# Shaping a minibinder against a DUF4351 domain-containing protein

The target, a DUF4351 domain-containing protein from Oceanospirillales: MAGLAERLRTEGIQQGMQQGMQQGMQQGMQQGMQQGMQQGRQHEAQNMLRKLLMLKFGELPSWADTQIEAASIEQLENWMEGILSANTLEALIEPIQ

The starting minibinder: SAAIAALLFSPEFRKSLSPEVLEALIKFAKKEEDDDVDIDKLLEVLEALLRQMIDIMRNGGGDDDDDDVDDLINSLFDLIKHIFDKIKKKQ

The predicted pose of the binder on its target:
Amino acid sequence: MAGLAERLRTEGIQQGMQQGMQQGMQQGMQQGMQQGMQQGRQHEAQNMLRKLLMLKFGELPSWADTQIEAASIEQLENWMEGILSANTLEALIEPIQ
Amino acid sequence: SAAIAALLFSPEFRKSLSPEVLEALIKFAKKEEDDDVDIDKLLEVLEALLRQMIDIMRNGGGDDDDDDVDDLINSLFDLIKHIFDKIKKKQ
């Protein structure tokens, strides 16, 4: 009786661990693919924003590169929308204190 | 380029532009524009191209392997640069 009960318990633990590992690996792979796609989009937006800013304002100061490197995709796209209406680089991209 | 030609024949894109702006844009796309276009018209063309490029990047830039979208974005940037260079020469 004790040997059979322990076998059934051990089999239940192994099935639970396999199911948990499979669910964790699936979630981890999905999160990793989403992060890689977002980093690629951020890199493309950063490159385009730099090109557009250099066209209008010339060579970028180092504080602007720092801001661009830290910005989210949404922030990069919002800055691109404001390029034509901004009179200065500082009015578009505010330096961080 | 074939990507820019496809954009210029799009009814939705053409409806957003005045006829004078569209004519100037077509000439710039063919590299046939001369130096008679005033700066105000050049700025209108520039704004239309920039808005279109940003819209494309927002709606289609996530597909990594869509070469047609990448070609259009790069072609739009090249045209934007060409118009900026024209504006600088007139200044």
């Amino acid at each position: 009786m004790a040997g059979l009960a322990e076998r059934l318990r051990t089999e239940g633990i192994q099935q639970g661990m396999q199911q948990g590992m499979q669910q964790g690996m699936q979630q981890g792979m999905q999160q990793g693919m989403q992060q890689g796609m977002q980093q690629g989009r951020q890199h493309e937006a950063q490159n385009m924003l730099r090109k557009l800013l250099m066209l209008k304002f010339g060579e970028l100061p180092s504080w602007a590169d720092t801001q661009i490197e830290a910005a989210s995709i949404e922030q990069l796209e919002n800055w691109m929308e404001g390029i034509l209406s901004a009179n200065t680089l500082e009015a578009l991209i505010e330096p961080i204190q | 380029s074939a990507a820019i030609a496809a954009l210029l024949f799009s009814p939705e894109f053409r409806k957003s532009l005045s006829p004078e702006v569209l004519e100037a844009l077509i000439k710039f796309a063919k590299k046939e524009e001369d130096d008679d276009v005033d700066i105000d018209k050049l700025l209108e063309v520039l704004e239309a191209l920039l808005r279109q490029m940003i819209d494309i990047m927002r709606n289609g830039g996530g597909d990594d392997d869509d070469d047609d979208v990448d070609d259009l974005i790069n072609s739009l940037f090249d045209l934007i640069k060409h118009i900026f260079d024209k504006i600088k020469k007139k200044q």

The site is a helical surface where target A45, M48, L52, L55, M80 and L84 offer nonpolar side chains, alongside basic K51 and K56 and acidic E77 and E81. The binder meets it with helix 4 (including L46, L50, M53, I54, M57 and R58) and helix 5 (F77, K81 and F84). Swaps always refer to the binder, and each step starts from the best design so far.

All structures, gains, losses and neutral effects are computed, not measured.

## Step 1: F77Y, F84I

Both swaps alter rings on helix 5. F77 rests against target M48, K51, L52 and L55, and F84 against target L55 and K56. Relative to the start, predicted binding deteriorates sharply. The variant has no reliable placement on the target and is dropped. Either the added hydroxyl or the lost ring could be responsible.

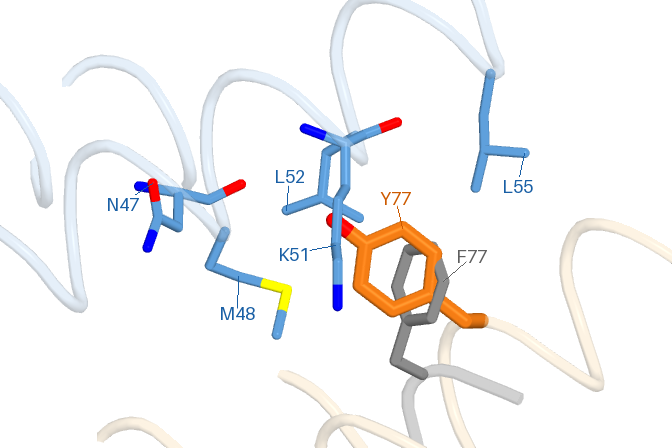
F77Y beside target M48, K51, L52 and L55, with the old side chain gray, the new one orange and target residues blue. The close-ups each come from a single predicted structure, whose polar contacts are dashed; the text follows the consensus of the predictions, so the two can differ.

## Step 2: L50I, D64G, H82V

L50, on helix 4, touches target L52 and L84, while D64 in a loop and H82 on helix 5 have no steady partner. Here the swaps raise predicted binding, and all three carry forward. I50 keeps only target L84, and the other two still make no lasting contact, so the contacts do not explain the gain.

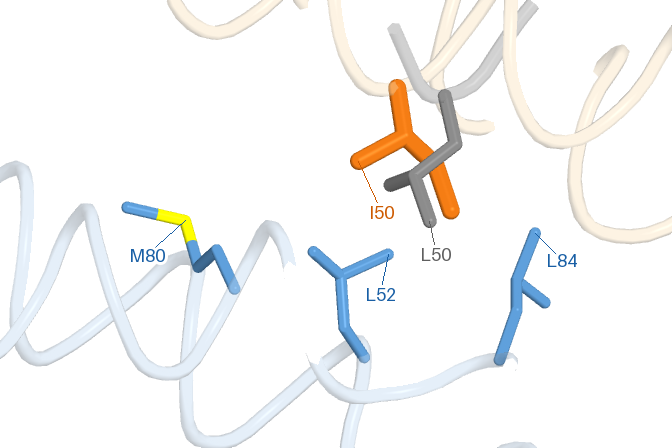
L50I with target L52, M80 and L84.

## Step 3: D35G, K81D

D35 is a loop residue outside the interface, and K81 lies against target L55. According to the prediction, this variant binds worse than the best design so far, and it is set aside. D81 only grazes target K51 and L55, and binder F77 loses target L55, although helix 4 gains some contacts. Aspartate may be too short and polar to replace lysine's hydrocarbon stem.

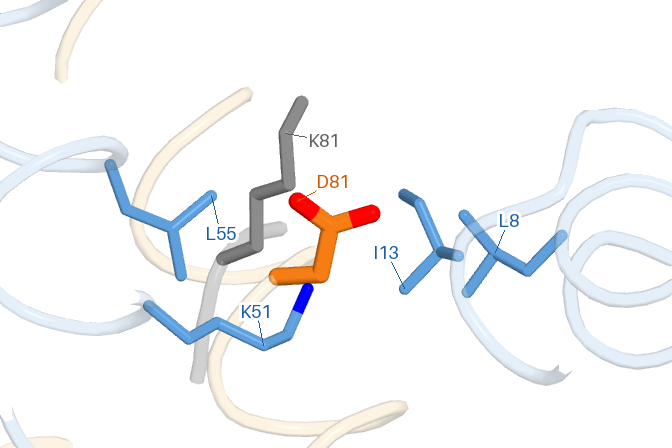
K81D near target K51 and L55.

## Step 4: M57L, I83L

M57 meets target A45 and M48, whereas I83, on helix 5, has no steady contact. The pair does essentially nothing to predicted binding and is not kept. L57 adds target E44 and M80, and other contacts form, but binder M53 loses target L52 and binder F77 loses target L55. Gains and losses plausibly cancel.

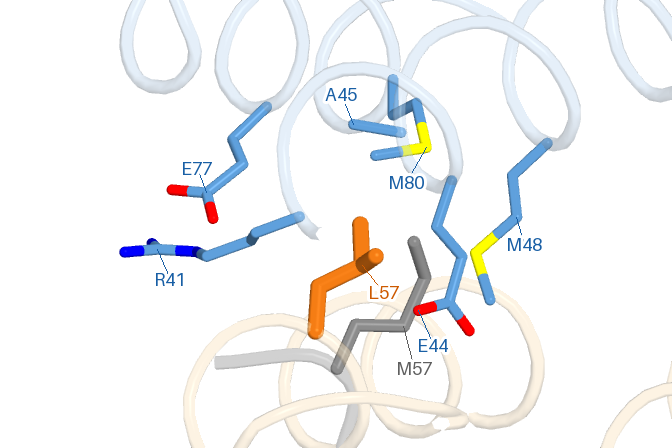
M57L among target E44, A45, M48 and M80.

## Step 5: L46A, I54L, K88A

L46 touches target L84, I54 sits against target E77, M80 and E81, and K88 hydrogen-bonds to the backbone of target L55. Modelled binding is impaired, so the variant is dropped. A46 and L54 keep their partners, but A88 loses the hydrogen bond. That loss, or the smaller nonpolar surface of A46, may account for the decline.

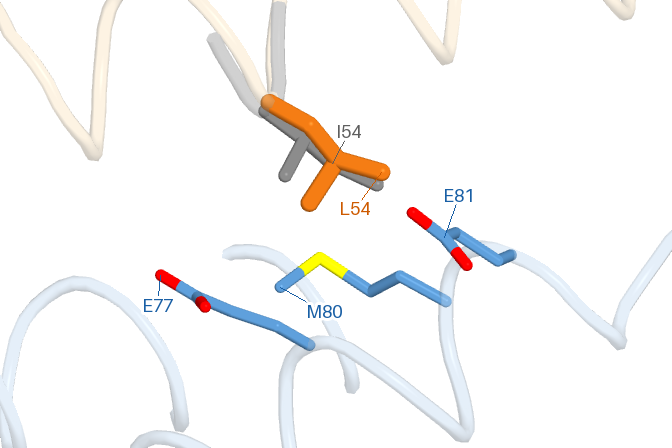
I54L beside target E77, M80 and E81.

## Step 6: L43I, I54L, I80L, F84T

L43 brushes target L84, and I80 brushes target L52 and L55. I54 contacts target E77, M80 and E81, while F84 spans target L55, K56 and L84. Predicted binding deteriorates greatly, and the swaps are discarded. No dependable complex emerges. Small, polar threonine in place of a broad ring is a likely cause, though it is not isolated.

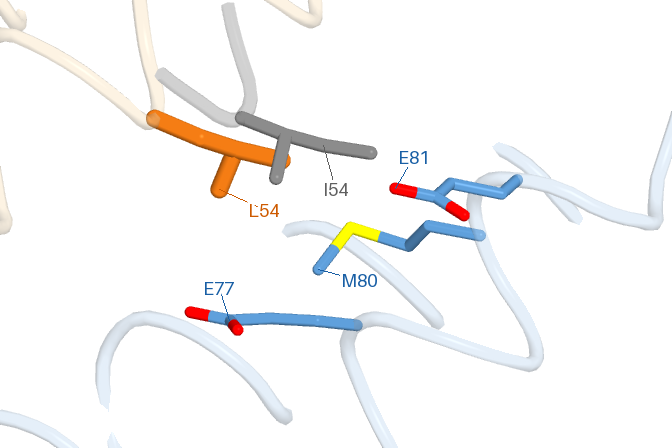
I54L with target E77, M80 and E81.

## Step 7: M57L, F77Y

M57 touches target A45 and M48, and F77 covers target M48, K51, L52 and L55. Here the swaps keep predicted binding steady, and neither is retained. L57 trades target A45 for E44 and M80, while Y77 holds all its partners except target L52. Tyrosine seems tolerable, which points to F84I as the likelier problem in step 1.

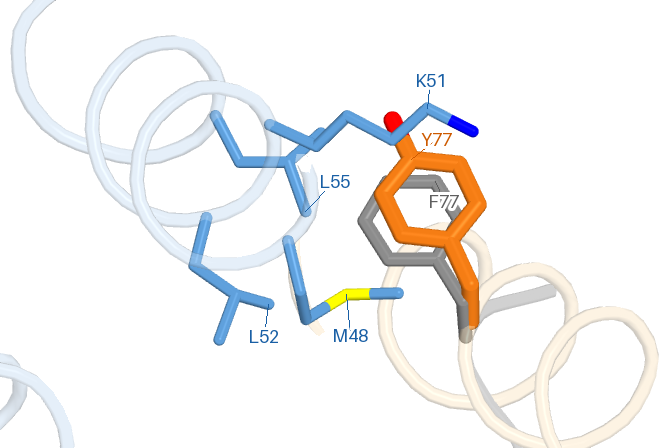
F77Y against target M48, K51, L52 and L55.

## Step 8: E47R, I54F, N74P, F84I

E47 skims target L84, and N74 has no steady partner. I54 meets target E77, M80 and E81, and F84 meets target L55, K56 and L84. The variant is predicted to bind far worse than the best design so far and is rejected. Its placement is uncertain. Proline could distort helix 5, F54 could crowd its neighbors, and the ring at binder position 84 is gone.

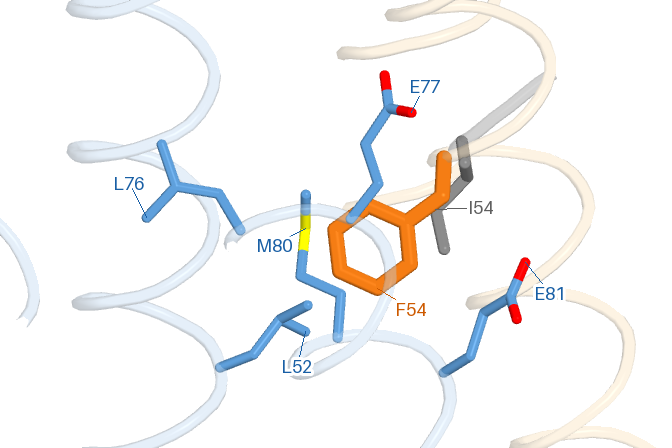
I54F among target L52, L76, E77, M80 and E81.

## Step 9: I50L, R51N, I54V, F84L

On helix 4, I50 touches target L84, R51 grazes target E81, and I54 contacts target E77, M80 and E81. F84 covers target L55, K56 and L84. The combined effect is a large reduction in predicted binding, so nothing is kept. No trustworthy arrangement remains to inspect, but shrinking binder residues 54 and 84 may loosen both helices' packing against the target.

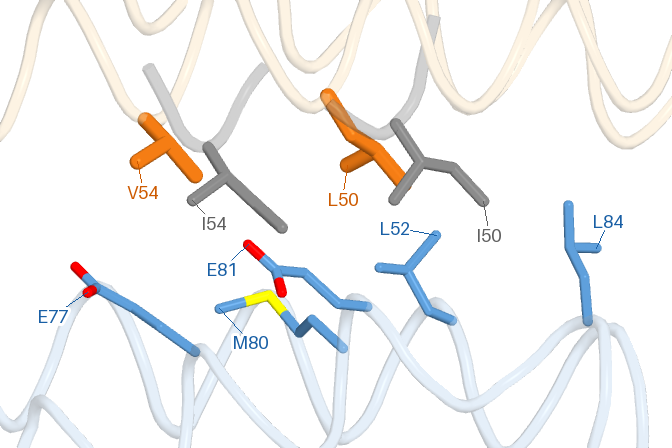
I54V and I50L with target L52, E77, M80, E81 and L84.

## Step 10: L43A, I50V

Both swaps shorten helix 4 side chains near target L84, which L43 touches lightly and I50 more fully. Computed binding is severely impaired, and the pair is dropped. V50 still reaches target L84, but A43 does not, and binder F77 and K88 both lose target L55. The missing bulk may have helped position the two helices.

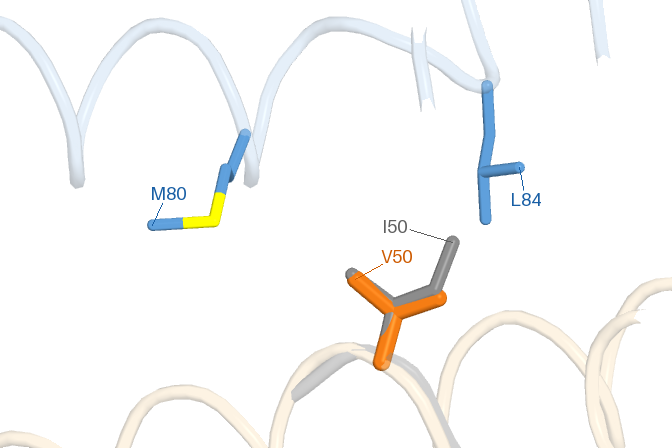
I50V beside target M80 and L84.

## Step 11: L46I, R58Q, F84V, K88I

L46 touches target L84, and R58 forms a salt bridge with target E77. F84 lies on target L55, K56 and L84, while K88 bonds to the backbone of target L55. Predicted binding deteriorates steeply, and the variant is discarded. The complex cannot be modelled reliably. Glutamine lacks the charge, valine the ring and isoleucine the side-chain hydrogen-bond donor, so several losses may combine.

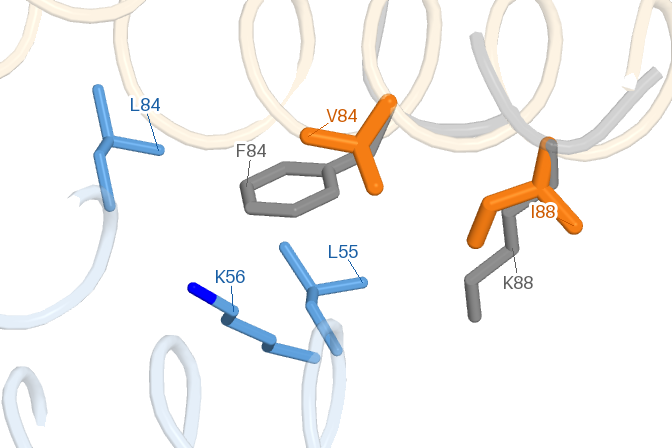
F84V and K88I near target L55, K56 and L84.

## Step 12: I54L, K89E

I54 lies against target E77, M80 and E81, and K89, on helix 5, has no steady contact. Here the pair raises predicted binding and carries forward. L54 keeps the same partners, and E89 gains none. Leucine's shape may fit better, or the charge reversal may act indirectly. The declines in steps 5 and 6 now seem more attributable to the accompanying swaps.

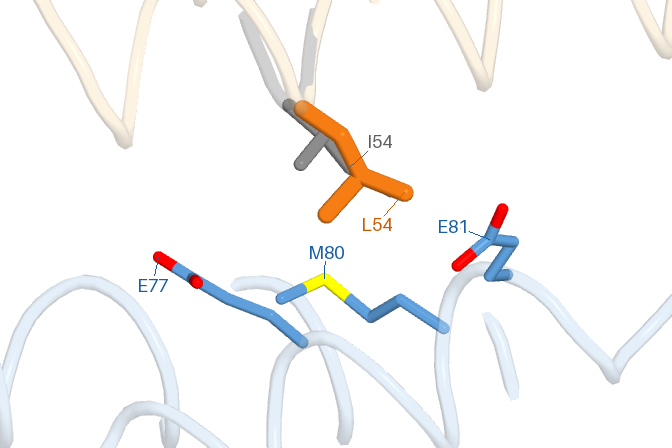
I54L against target E77, M80 and E81.

## Step 13: A3E, D67E, K88R

A3 on helix 1 and D67 on helix 5 lack steady target contacts, while K88 bonds to the backbone of target L55. According to the prediction, the variant binds worse than the best design so far, and it is dropped. R88 preserves the bond and neither glutamate engages the target, leaving the decline unexplained.

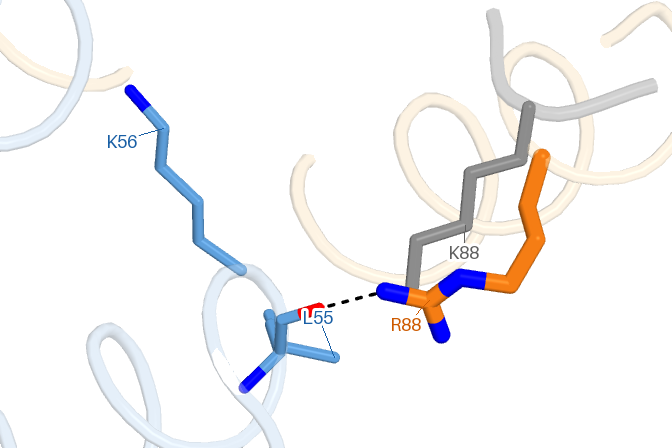
K88R with target L55 and K56.

## Step 14: L46G, L54F, D70E, F77K

L46 touches target L84, and L54 touches target E77, M80 and E81. D70 sits near the like charge of target E44, and F77 covers target M48, K51, L52 and L55. These swaps greatly reduce predicted binding and are rejected. No reliable placement is found. Glycine may weaken helix 4, and K77 would bring a positive charge onto a nonpolar patch beside target K51.

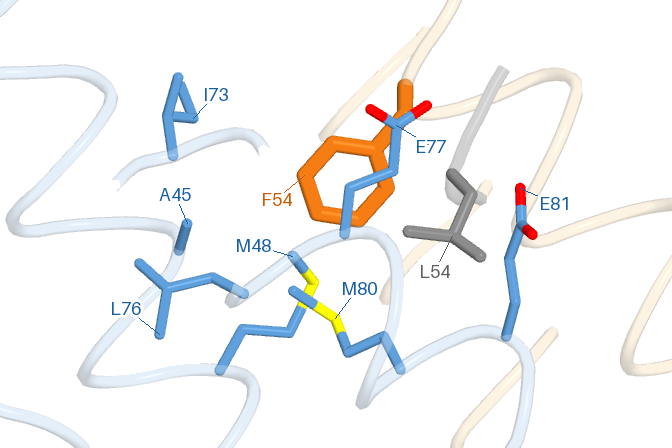
L54F among target M48, L76, E77, M80 and E81.

## Step 15: M57L, I73N

M57 now contacts target A45, M48 and M80, and I73, on helix 5, just reaches target M48. Predicted binding is impaired, so the pair is not kept. L57 touches target R41, E44, A45, M48 and E77, and N73 hydrogen-bonds to target E44, but binder F77 loses target M48. The new polar contact may not repay the lost nonpolar packing.

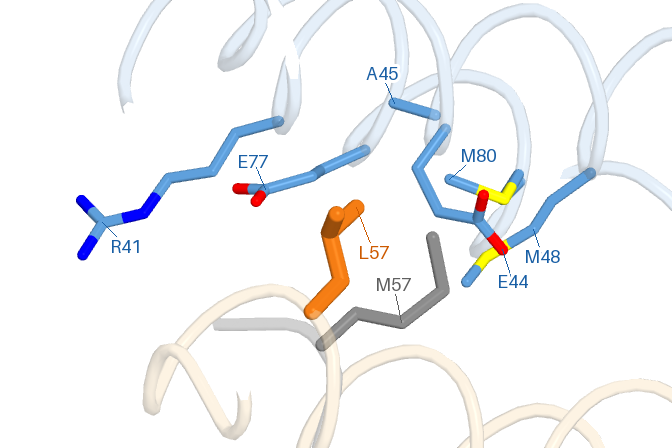
M57L with target R41, E44, A45, M48, E77 and M80.

## Step 16: R58H, G61W, G64Y, F84D

R58 forms salt bridges with target E77 and E81. In the loop, G61 grazes target M37 and R41, and G64 has no steady partner. F84 rests on target L55 and K56. Predicted binding deteriorates drastically, and the variant is discarded. Its bound arrangement is uncertain. Lost salt bridges, a bulkier loop and a carboxylate beside target L55 are all plausible causes.

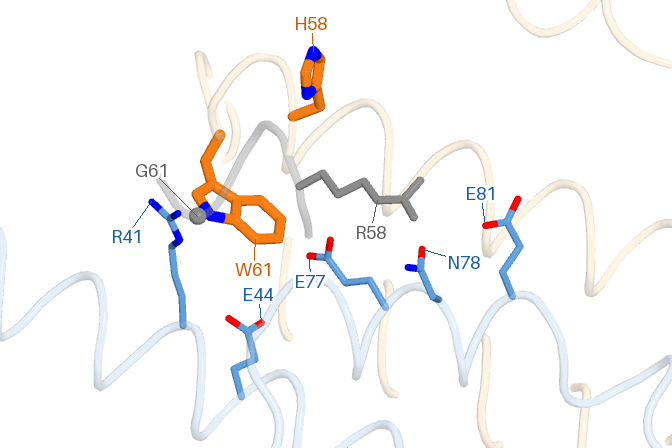
R58H and G61W near target R41, E44, E77 and E81.

## Step 17: E47W, R58K, G61Y, G62M

E47 touches target L84, and R58 pairs with target E77 and E81. G61 skims target M37 and R41, while G62 makes no lasting contact. Here the swaps lower predicted binding substantially and are dropped. W47 adds target E81, but K58 forms neither salt bridge, and binder K88 loses its hydrogen bond. Lysine may lack arginine's reach, and the loop may need its flexible glycines.

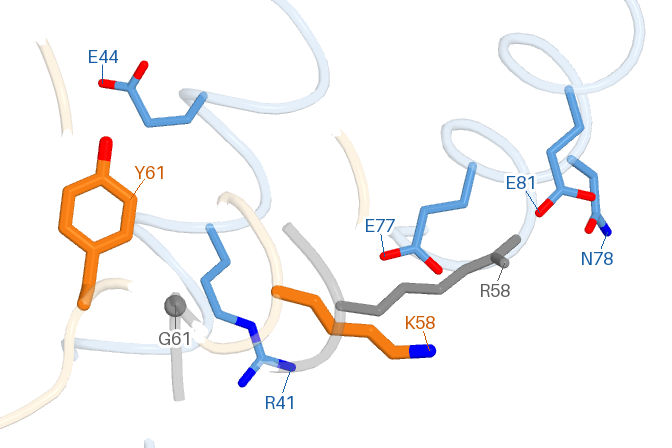
R58K and G61Y near target R41, E44, E77 and E81.

## Step 18: V37A, D40P, M57L, K88R

V37, in a loop, and D40, early in helix 4, have no steady partners. M57 touches target A45, M48 and M80, and K88 bonds to the backbone of target L55. The variant is predicted to bind better than the best design so far, and all four swaps carry forward.

L57 keeps methionine's partners and adds target E44 and a backbone hydrogen bond to target R41, while R88 retains its bond. Binder I73 settles on target M48 and binder I80 on target L52 and L55, although binder F77 releases target L55. Since M57L and K88R appear earlier without a gain, A37 or P40 may help, perhaps by setting the start of helix 4.

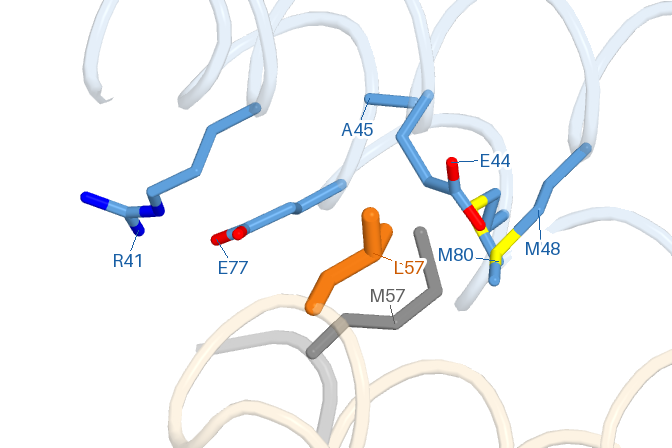
M57L among target R41, E44, A45, M48 and M80.

## Step 19: M53R, I80W, K81V

M53 touches target M48, I80 touches target L52 and L55, and K81 lies along target L55. The effect on predicted binding is a large reduction, and the swaps are rejected. No dependable complex results. A charge against target M48 or an oversized ring at binder position 80 could disrupt the nonpolar center.

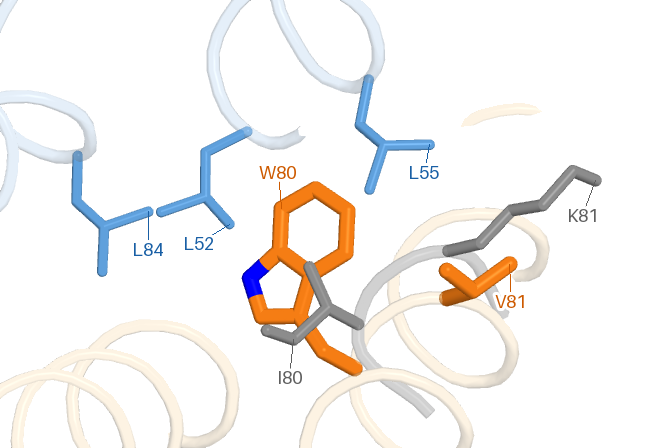
I80W and K81V with target L52, L55 and L84.

## The final design

The best design overall comes from step 18: SAAIAALLFSPEFRKSLSPEVLEALIKFAKKEEDDDADIPKLLEVLEALIRQMLDILRNGGGDGDDDDVDDLINSLFDLIKVIFDKIREKQ

It carries V37A, D40P, L50I, I54L, M57L, D64G, H82V, K88R and K89E. Its interface is modelled with confidence, and it is predicted to bind far better than the start.

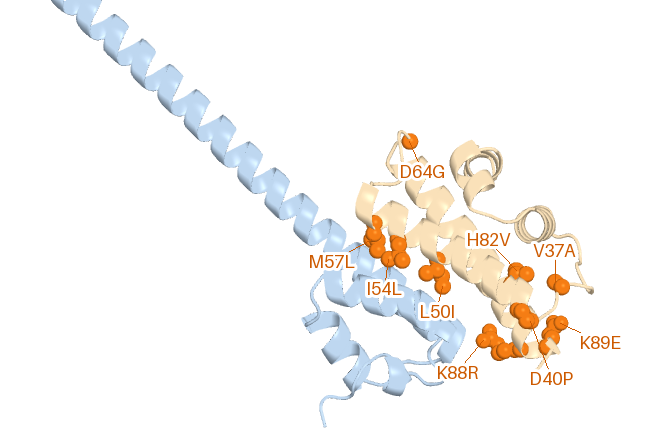
The final complex, with the target pale blue, the binder pale orange and side chains that differ from the start as orange spheres.

## What this target wants

The predictions favor two helices presenting a nonpolar face. On binder helix 4, medium-sized side chains suit the site: L46 and I50 against target L84, M53 against target M48, L54 against target M80, and L57 across target A45, M48 and M80. On helix 5, binder I73, F77, I80, F84 and the stem of K81 cover the target strip from M48 to K56. Binder position 77 appears to accept phenylalanine or tyrosine. Every variant replacing F84 is predicted to bind far worse, though each also carries other swaps.

Around this face, the predictions favor arginine at binder position 58, pairing with target E77 and E81, and lysine or arginine at 88, bonding to the backbone of target L55.

They disfavor variants that trim binder positions 43, 46 or 50, put bulky rings at 54 or 80, or enlarge the loop glycines at 61 and 62. The same holds for charges at 53 or 77, asparagine at 73 and aspartate at 81. Because the swaps come in groups, each of these preferences is an inference.